# Editing a helical minibinder against a YdhG-like protein

The starting design was a 63-residue minibinder with three helices, modelled against a YdhG-like domain-containing protein from Sphaerotilaceae.

Target sequence: MRHLVRSSALVATYFDTLPPAQADIARALQRAVLAAAPDLDQVVKWGNLTFLHDGRHLLAISAHKAHVNLQVFCGAELAGGFPQLDGVGKGMRQLKQRQGQAVDDDLIARLVQACLALKTQSEH

Starting binder sequence: GLTPAQITDRIFSLREERNAEMLADLPAGRAEKSMSEGGRLSELERKDIEFLARFRELVRMLQ

Here is the predicted structure of the unmutated complex.
Amino acid sequence: MRHLVRSSALVATYFDTLPPAQADIARALQRAVLAAAPDLDQVVKWGNLTFLHDGRHLLAISAHKAHVNLQVFCGAELAGGFPQLDGVGKGMRQLKQRQGQAVDDDLIARLVQACLALKTQSEH
Amino acid sequence: GLTPAQITDRIFSLREERNAEMLADLPAGRAEKSMSEGGRLSELERKDIEFLARFRELVRMLQ
Repeated sequence: MRHLVRSSALVATYFDTLPPAQADIARALQRAVLAAAPDLDQVVKWGNLTFLHDGRHLLAISAHKAHVNLQVFCGAELAGGFPQLDGVGKGMRQLKQRQGQAVDDDLIARLVQACLALKTQSEH
Repeated sequence: GLTPAQITDRIFSLREERNAEMLADLPAGRAEKSMSEGGRLSELERKDIEFLARFRELVRMLQ
């Protein structure tokens, strides 16, 4: 109840902290992620809407001036299968969702499933 | 007073600062467990509550 309820309350207000164009994109990304994995926990961390599975960071939505990123915390491991992932960081990659582009629900679903599959492999 | 363009720039500059903190907090190279297991959730949560409140205020100033 304690941490998760407070984080859920912040999630309920998170979209009010975005200008309308970024909020619309963030909601579309949230819908696509949850459609692929409805049981993910959601929290706000570092000002981003963050999706957790079994206590692990999987994805986050980060708003920027001209786009919204879907951050992929294990993205370096997935980059070979997802040329749409951008970035050069140590592990995280991102999918840039620009204003005027439709969210690709099928891509998001494949990405979410790939993230979950990596967790299963790491249990070996 | 700040112009709407300056308020907008400040909104996203502050978000970029939080993203930089995220990258500094995460270990190299791999997805990590949530920091809530590391015992710093209340401080991170407090910073996020303050950030979101400040951010909502800045967005209100655009309206």

The binder's first and third helices flanked a target loop carrying Trp46 and Gly47. The first helix also reached the target's Ala63, His64 and Lys65, while the third lay along the target helix bearing Leu10 and Thr17. The second sat near target Lys45 and His57.

Every structure and outcome here was computed by a predictive model, and none was measured in an experiment.

## Around the target's Trp46 loop

Round 1 changed binder arginine 18 to isoleucine. The arginine, on the first helix, had rested against target Trp46. This variant scored below the starting design. Ile18 still met Trp46, but the binder shifted, and its Asp25 and Arg15 lost hydrogen bonds to target Trp46 and the Thr17 backbone, respectively. Arginine's long, flat-tipped side chain probably suited the tryptophan ring better than a short, branched one.

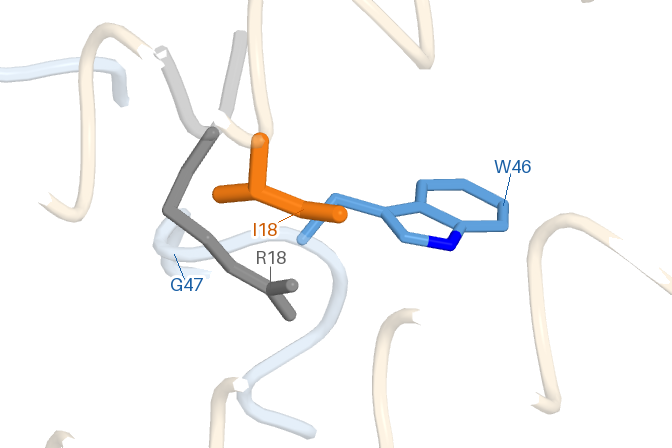
Arginine 18 to isoleucine beside target Trp46 and Gly47, with the old side chain in gray, the new one in orange and target residues in blue. The close-ups each come from a single predicted structure, whose polar contacts are dashed; the text follows the consensus of the predictions, so the two can differ.

Round 2 paired methionine 22 to arginine with glutamate 45 to arginine. Met22, on the first helix, had nestled among target Trp46, Gln71, Phe73 and Met92, while Glu45, on the third, only grazed target His3, Arg6 and Leu10. The result was a large predicted loss, and the model could not place the binder reliably. A charge in Met22's mostly nonpolar surroundings was a plausible cause, though either edit could have contributed.

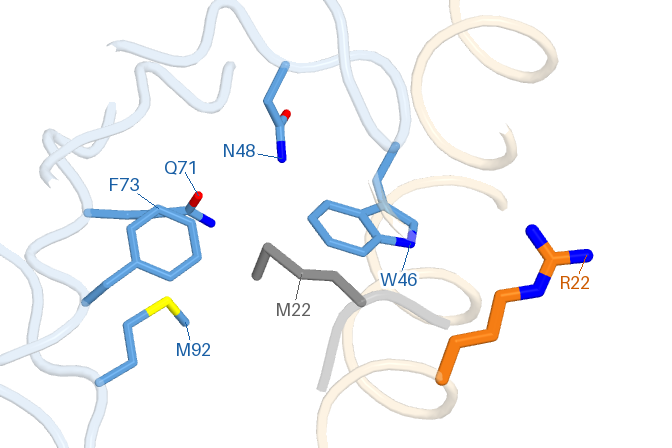
Methionine 22 to arginine, overlaid on the earlier pose among target Trp46, Gln71, Phe73 and Met92.

In round 3, the edit was leucine 52 to tryptophan on the third helix, where the leucine had touched target Leu10, Thr17 and Val44. The variant came out far behind in the prediction. No dependable placement emerged, so the reason could only be inferred: a space that fitted leucine may have been too tight for a double ring.

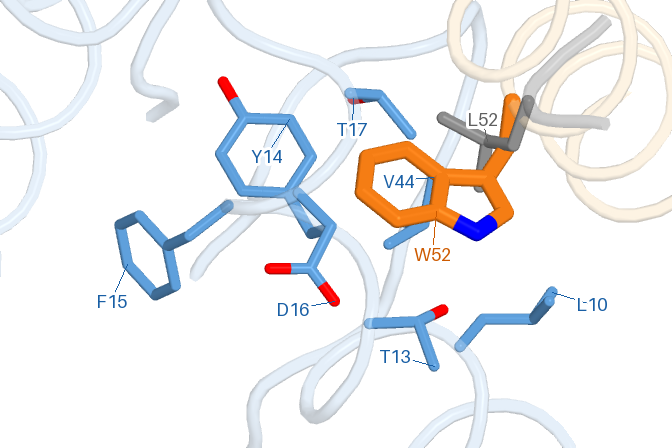
Leucine 52 to tryptophan, overlaid on the earlier pose near target Leu10, Thr17 and Val44.

## The second helix and its neighbours

Round 4 combined glycine 29 to glutamate, in a binder loop, with lysine 33 to aspartate, in the second helix. Gly29 had brushed target Gly91, and Lys33 had brushed target Asp54 and Gly55. The pair scored far below the starting design. Glu29 only just reached target His57, and Asp33 held no consistent contact. Losing glycine's flexibility or adding negative charge may have hurt, but such faint contacts did not settle the matter.

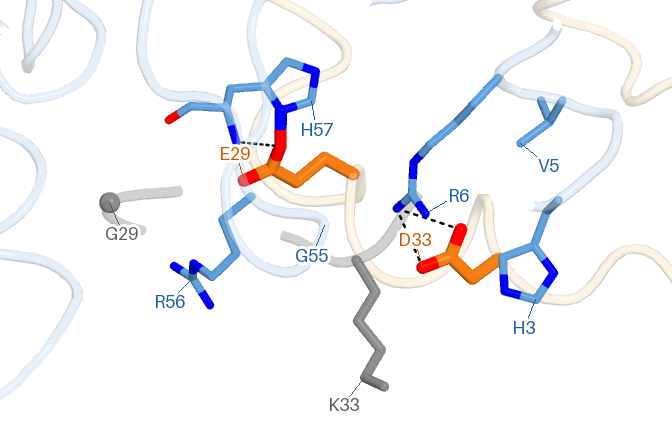
Glycine 29 to glutamate and lysine 33 to aspartate, with the old binder overlaid on the new pose near target Arg6, Gly55 and His57.

Round 5 changed glutamate 32 to tryptophan, at a second-helix position whose backbone had hydrogen-bonded to target His57. A large predicted loss followed, with the binder's placement left uncertain. Tryptophan has the same backbone groups, so its bulk or the missing charge seemed the likelier problem. The starting design remained the best design so far.

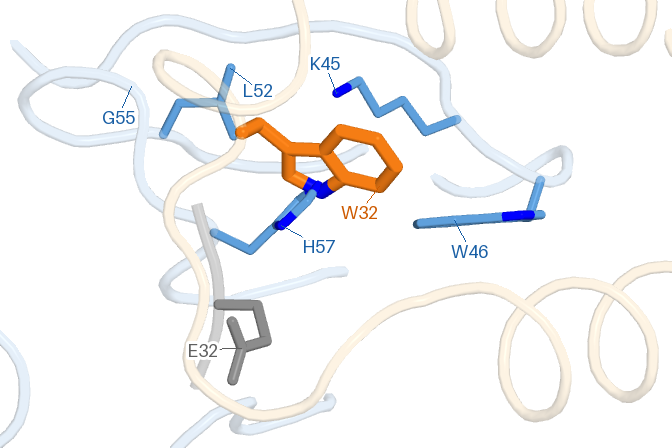
Glutamate 32 to tryptophan, overlaid on the earlier pose near target Lys45, Trp46 and His57.

Round 6 made two edits on the first helix: glutamate 16 to glutamine and proline 27 to glutamate. Glu16 had hydrogen-bonded to target His64, while Pro27 had no regular partner. This variant came out ahead in the prediction, and both edits were carried forward in the best design so far.

Gln16 let go of the target, but Glu27 formed a salt bridge with target Lys90. Binder Ala31 and Leu62 also gained contacts with target Trp46 and Pro19, respectively, while binder Phe51 left target Gly47. The charge pair may have helped, as may removing a proline from a helix, but neither edit was tested alone.

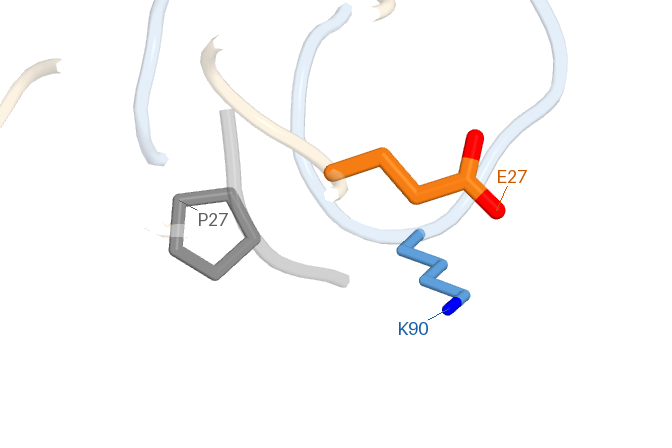
Proline 27 to glutamate, shown with target Lys90.

## The Thr17 and Pro19 patch and the Lys45 strand

Round 7 brought phenylalanine 55 to tyrosine together with glutamine 63 to isoleucine. Phe55, on the third helix, had leaned on target Thr17, and Gln63, at the binder's tail, had skimmed target Pro20. The variant scored far below the best design so far. Tyr55 still touched Thr17, and Ile63 had no lasting contact. A hydroxyl on a rigid ring may have been awkward to accommodate, but the contacts explained little and the edits were not separated.

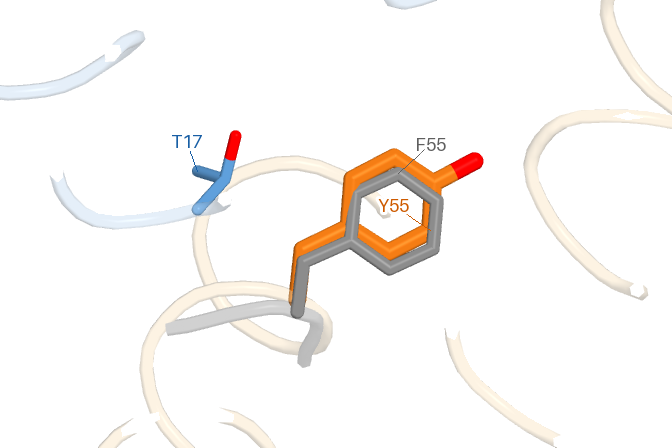
Phenylalanine 55 to tyrosine beside target Thr17.

Round 8 changed alanine 31 to leucine and glutamine 63 to arginine. Ala31, on the second helix, had sat against target Trp46 and made a backbone hydrogen bond to target Lys45, while Gln63 lightly touched target Pro20. The outcome was a predicted loss. Leu31 reached target Trp46 and His57 but lacked the backbone bond, and Arg63 found no stable partner. The larger leucine may have held the backbone away, although the tail edit could also have mattered.

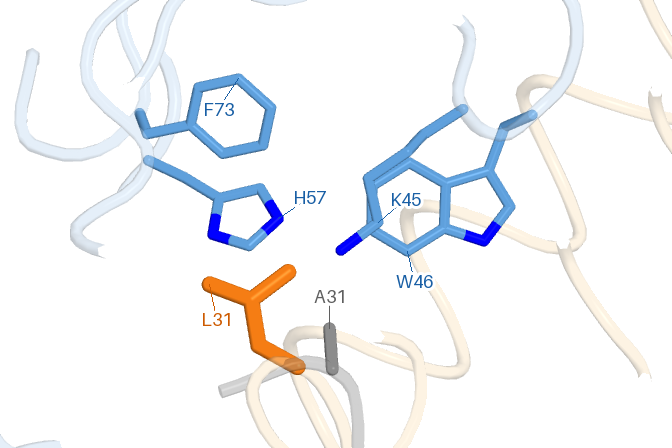
Alanine 31 to leucine among target Lys45, Trp46, His57 and Phe73.

Round 9 took phenylalanine 12 to tryptophan. This first-helix ring had been surrounded by target Pro19, Gln22, Ala63, His64 and Lys65. The edit came out behind in the prediction. Trp12 kept the same neighbours, but binder Thr8 lost target Lys65 and binder Leu62 lost target Pro19. The bigger ring seemed to fit at the expense of nearby packing.

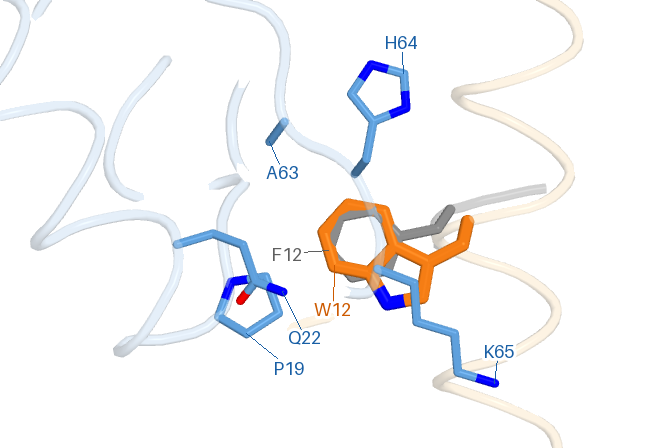
Phenylalanine 12 to tryptophan among target Pro19, Gln22, Ala63, His64 and Lys65.

Round 10 changed methionine 35 to tyrosine, in a binder loop where the methionine had touched the target's Leu52. It scored about level with the best design so far and was not kept. Tyr35 lay against target Val43 instead, apparently trading one peripheral contact for another of similar worth.

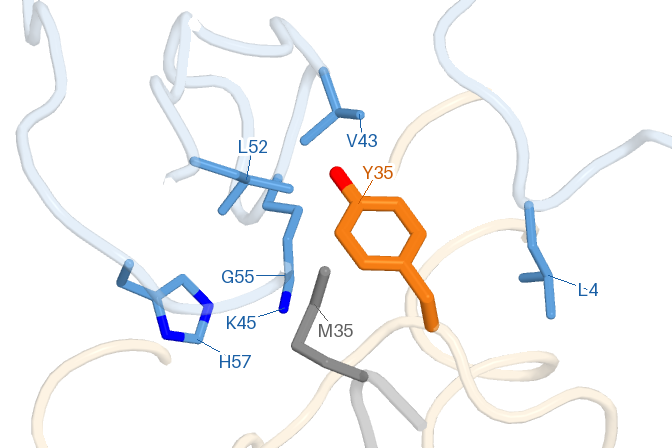
Methionine 35 to tyrosine near target Val43, Lys45 and Leu52.

Round 11 changed phenylalanine 55 to methionine, replacing the ring that rested on target Thr17. This was a predicted gain, and Met55 joined the best design so far. It kept the Thr17 contact, while binder Leu41 met target Arg6 and binder Phe51 returned to target Gly47, though binder Asp48 left target Val44. A slimmer, flexible side chain probably let the third helix settle more comfortably.

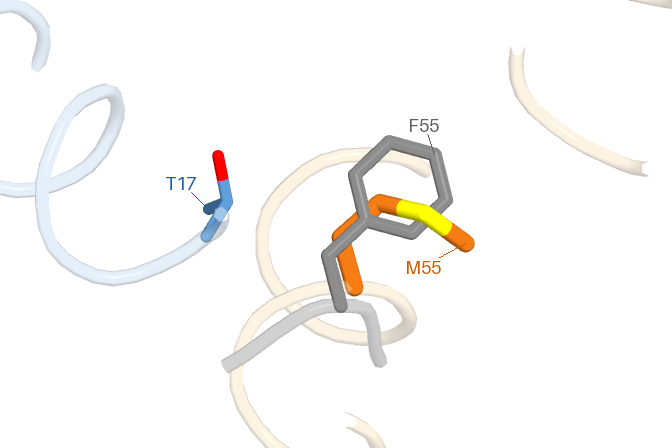
Phenylalanine 55 to methionine beside target Thr17.

## Along the first and third helices

Round 12 combined phenylalanine 12 to histidine with glutamate 45 to arginine. Phe12 had occupied the site between target Pro19 and Lys65, and Glu45 by now formed a salt bridge with target Arg6. The variant fell far behind in the prediction. His12 retained only Lys65, Arg45 scarcely reached Arg6, and binder Ala31 and Leu44 lost contacts with target Lys45. Poorer filling by a small polar ring and repulsion between arginines were both plausible causes.

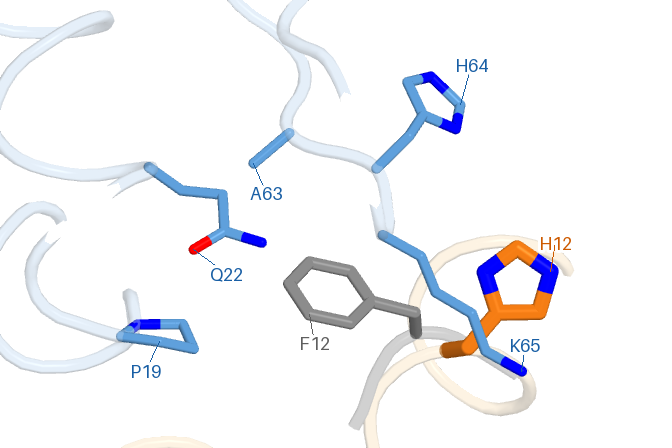
Phenylalanine 12 to histidine with target Pro19, Gln22, Ala63, His64 and Lys65.

Round 13 changed aspartate 9 to tryptophan and asparagine 19 to arginine, both on the first helix. Asp9 had formed a salt bridge with target Lys65, and Asn19 had hydrogen-bonded to target Asn48 and Ser62. Together they gave a large predicted loss. Trp9 had no consistent partner, Arg19 merely brushed target Ser62, Ala63 and His64, and binder Phe12 lost much of its packing. Replacing short, well-matched polar groups with bulky ones likely disturbed this stretch of helix, though each edit's share was unknown.

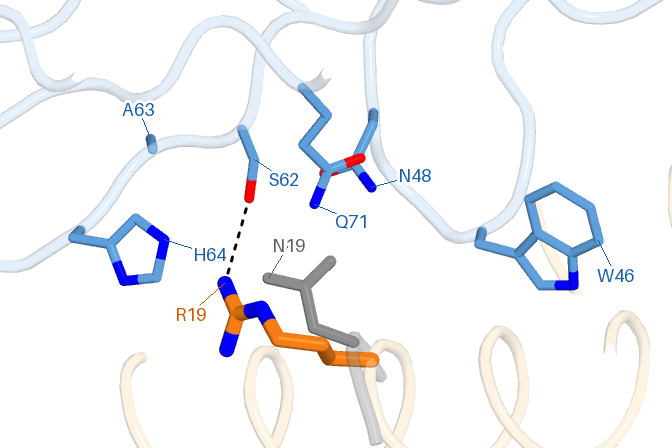
Asparagine 19 to arginine near target Asn48, Ser62, Ala63 and His64.

Round 14 joined leucine 26 to valine with methionine 35 to tyrosine. Leu26, on the first helix, had contacted target Trp46 and Phe73, while Met35 now only grazed target Lys45. The prediction was essentially unchanged, and neither edit was kept. Val26 held both aromatic neighbours and added target Met92, while Tyr35 made no regular contact. Since the tyrosine had been neutral earlier, valine seemed an adequate substitute for leucine here.

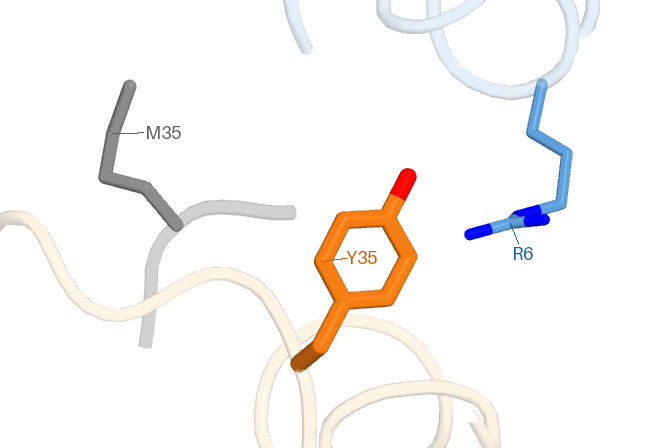
Methionine 35 to tyrosine, with the old binder overlaid on the new pose and target Arg6 drawn.

Round 15 changed aspartate 48 to phenylalanine and valine 59 to isoleucine, both on the third helix. Asp48 had pressed against target Lys45 and Trp46 and hydrogen-bonded to the backbone of Trp46 and Gly47. Val59 had touched target Thr17 and Leu18. The variant scored below the best design so far. The binder shifted, leaving Phe48 in faint contact with Gly47 and Ile59 without a steady partner. Phenylalanine cannot replace aspartate's hydrogen bonds, which offered a likely reason, though that edit was not isolated.

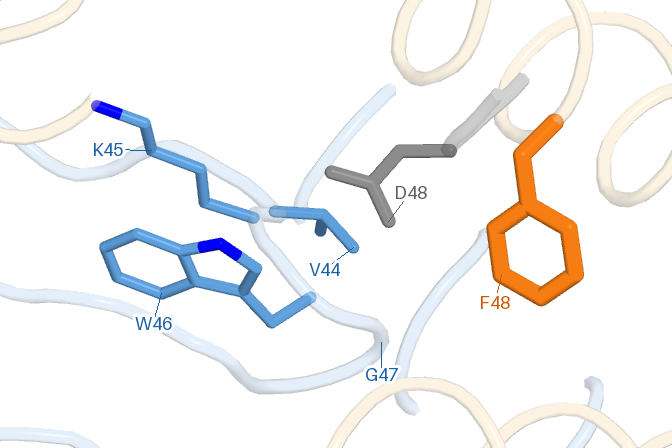
Aspartate 48 to phenylalanine beside target Val44, Lys45, Trp46 and Gly47.

Round 16 changed arginine 18 to histidine, at the first-helix position lying against target Trp46. It came out behind in the prediction. His18 kept that contact, but neighbouring binder Asn19 exchanged its hydrogen bond to target Ser62 for one to the Trp46 backbone. As with isoleucine, touching the tryptophan was not enough, suggesting that arginine's reach or charge mattered.

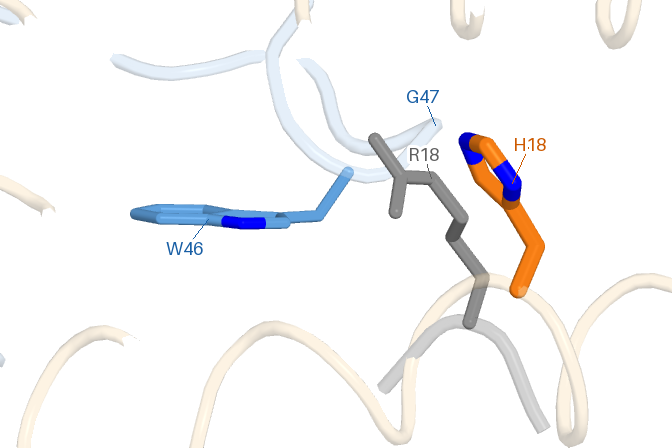
Arginine 18 to histidine beside target Trp46 and Gly47.

Round 17 changed methionine 55 to glutamine, where the third helix met target Thr17. The variant scored roughly even with the best design so far, so methionine stayed. Gln55 still touched Thr17, and binder Val59 gained target Pro19, while binder Leu41 and Leu44 lost target Arg6 and Lys45, respectively. Glutamine is polar but shaped much like methionine, so a slender, flexible chain seemed to count for more here than greasiness.

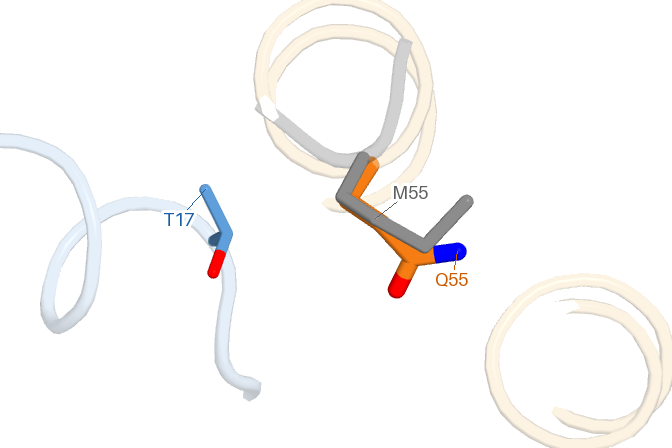
Methionine 55 to glutamine beside target Thr17.

## The whole interface

The best design overall came from round 11 and carried glutamate 16 to glutamine, proline 27 to glutamate and phenylalanine 55 to methionine. It scored far above the start, with a confidently predicted interface. The salt bridge from binder Glu27 to target Lys90 was not among its final contacts, so that pairing's importance remained uncertain.

Final binder sequence: GLTPAQITDRIFSLRQERNAEMLADLEAGRAEKSMSEGGRLSELERKDIEFLARMRELVRMLQ

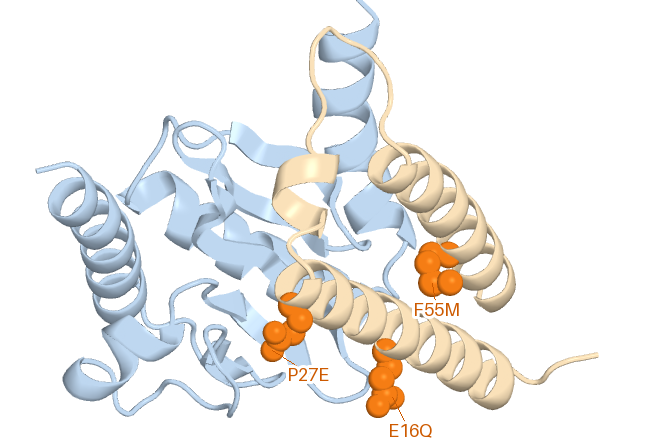
The final complex, with the target in pale blue, the binder in pale orange and the changed side chains, Gln16, Glu27 and Met55, as orange spheres.

The predictions favored a binder that enclosed the target's Trp46 loop. On the binder, that meant arginine at 18, methionine at 22, an aliphatic residue such as leucine or valine at 26, a small residue at 31, and hydrogen-bonding aspartates at 25 and 48. Further along the first helix, phenylalanine at 12 filled the site by target Pro19, while binder Asp9 and Asn19 supplied short polar links. Facing the target's Thr17 helix, the predictions favored leucine at 52 and flexible methionine or glutamine at 55.

Single edits argued against tryptophan at binder positions 12, 32 and 52, isoleucine or histidine at 18, and phenylalanine at 55. Paired edits gave less certain warnings: avoid positive charge at 22 or 45, and avoid bulky replacements for the compact residues at 9, 19, 31 and 48.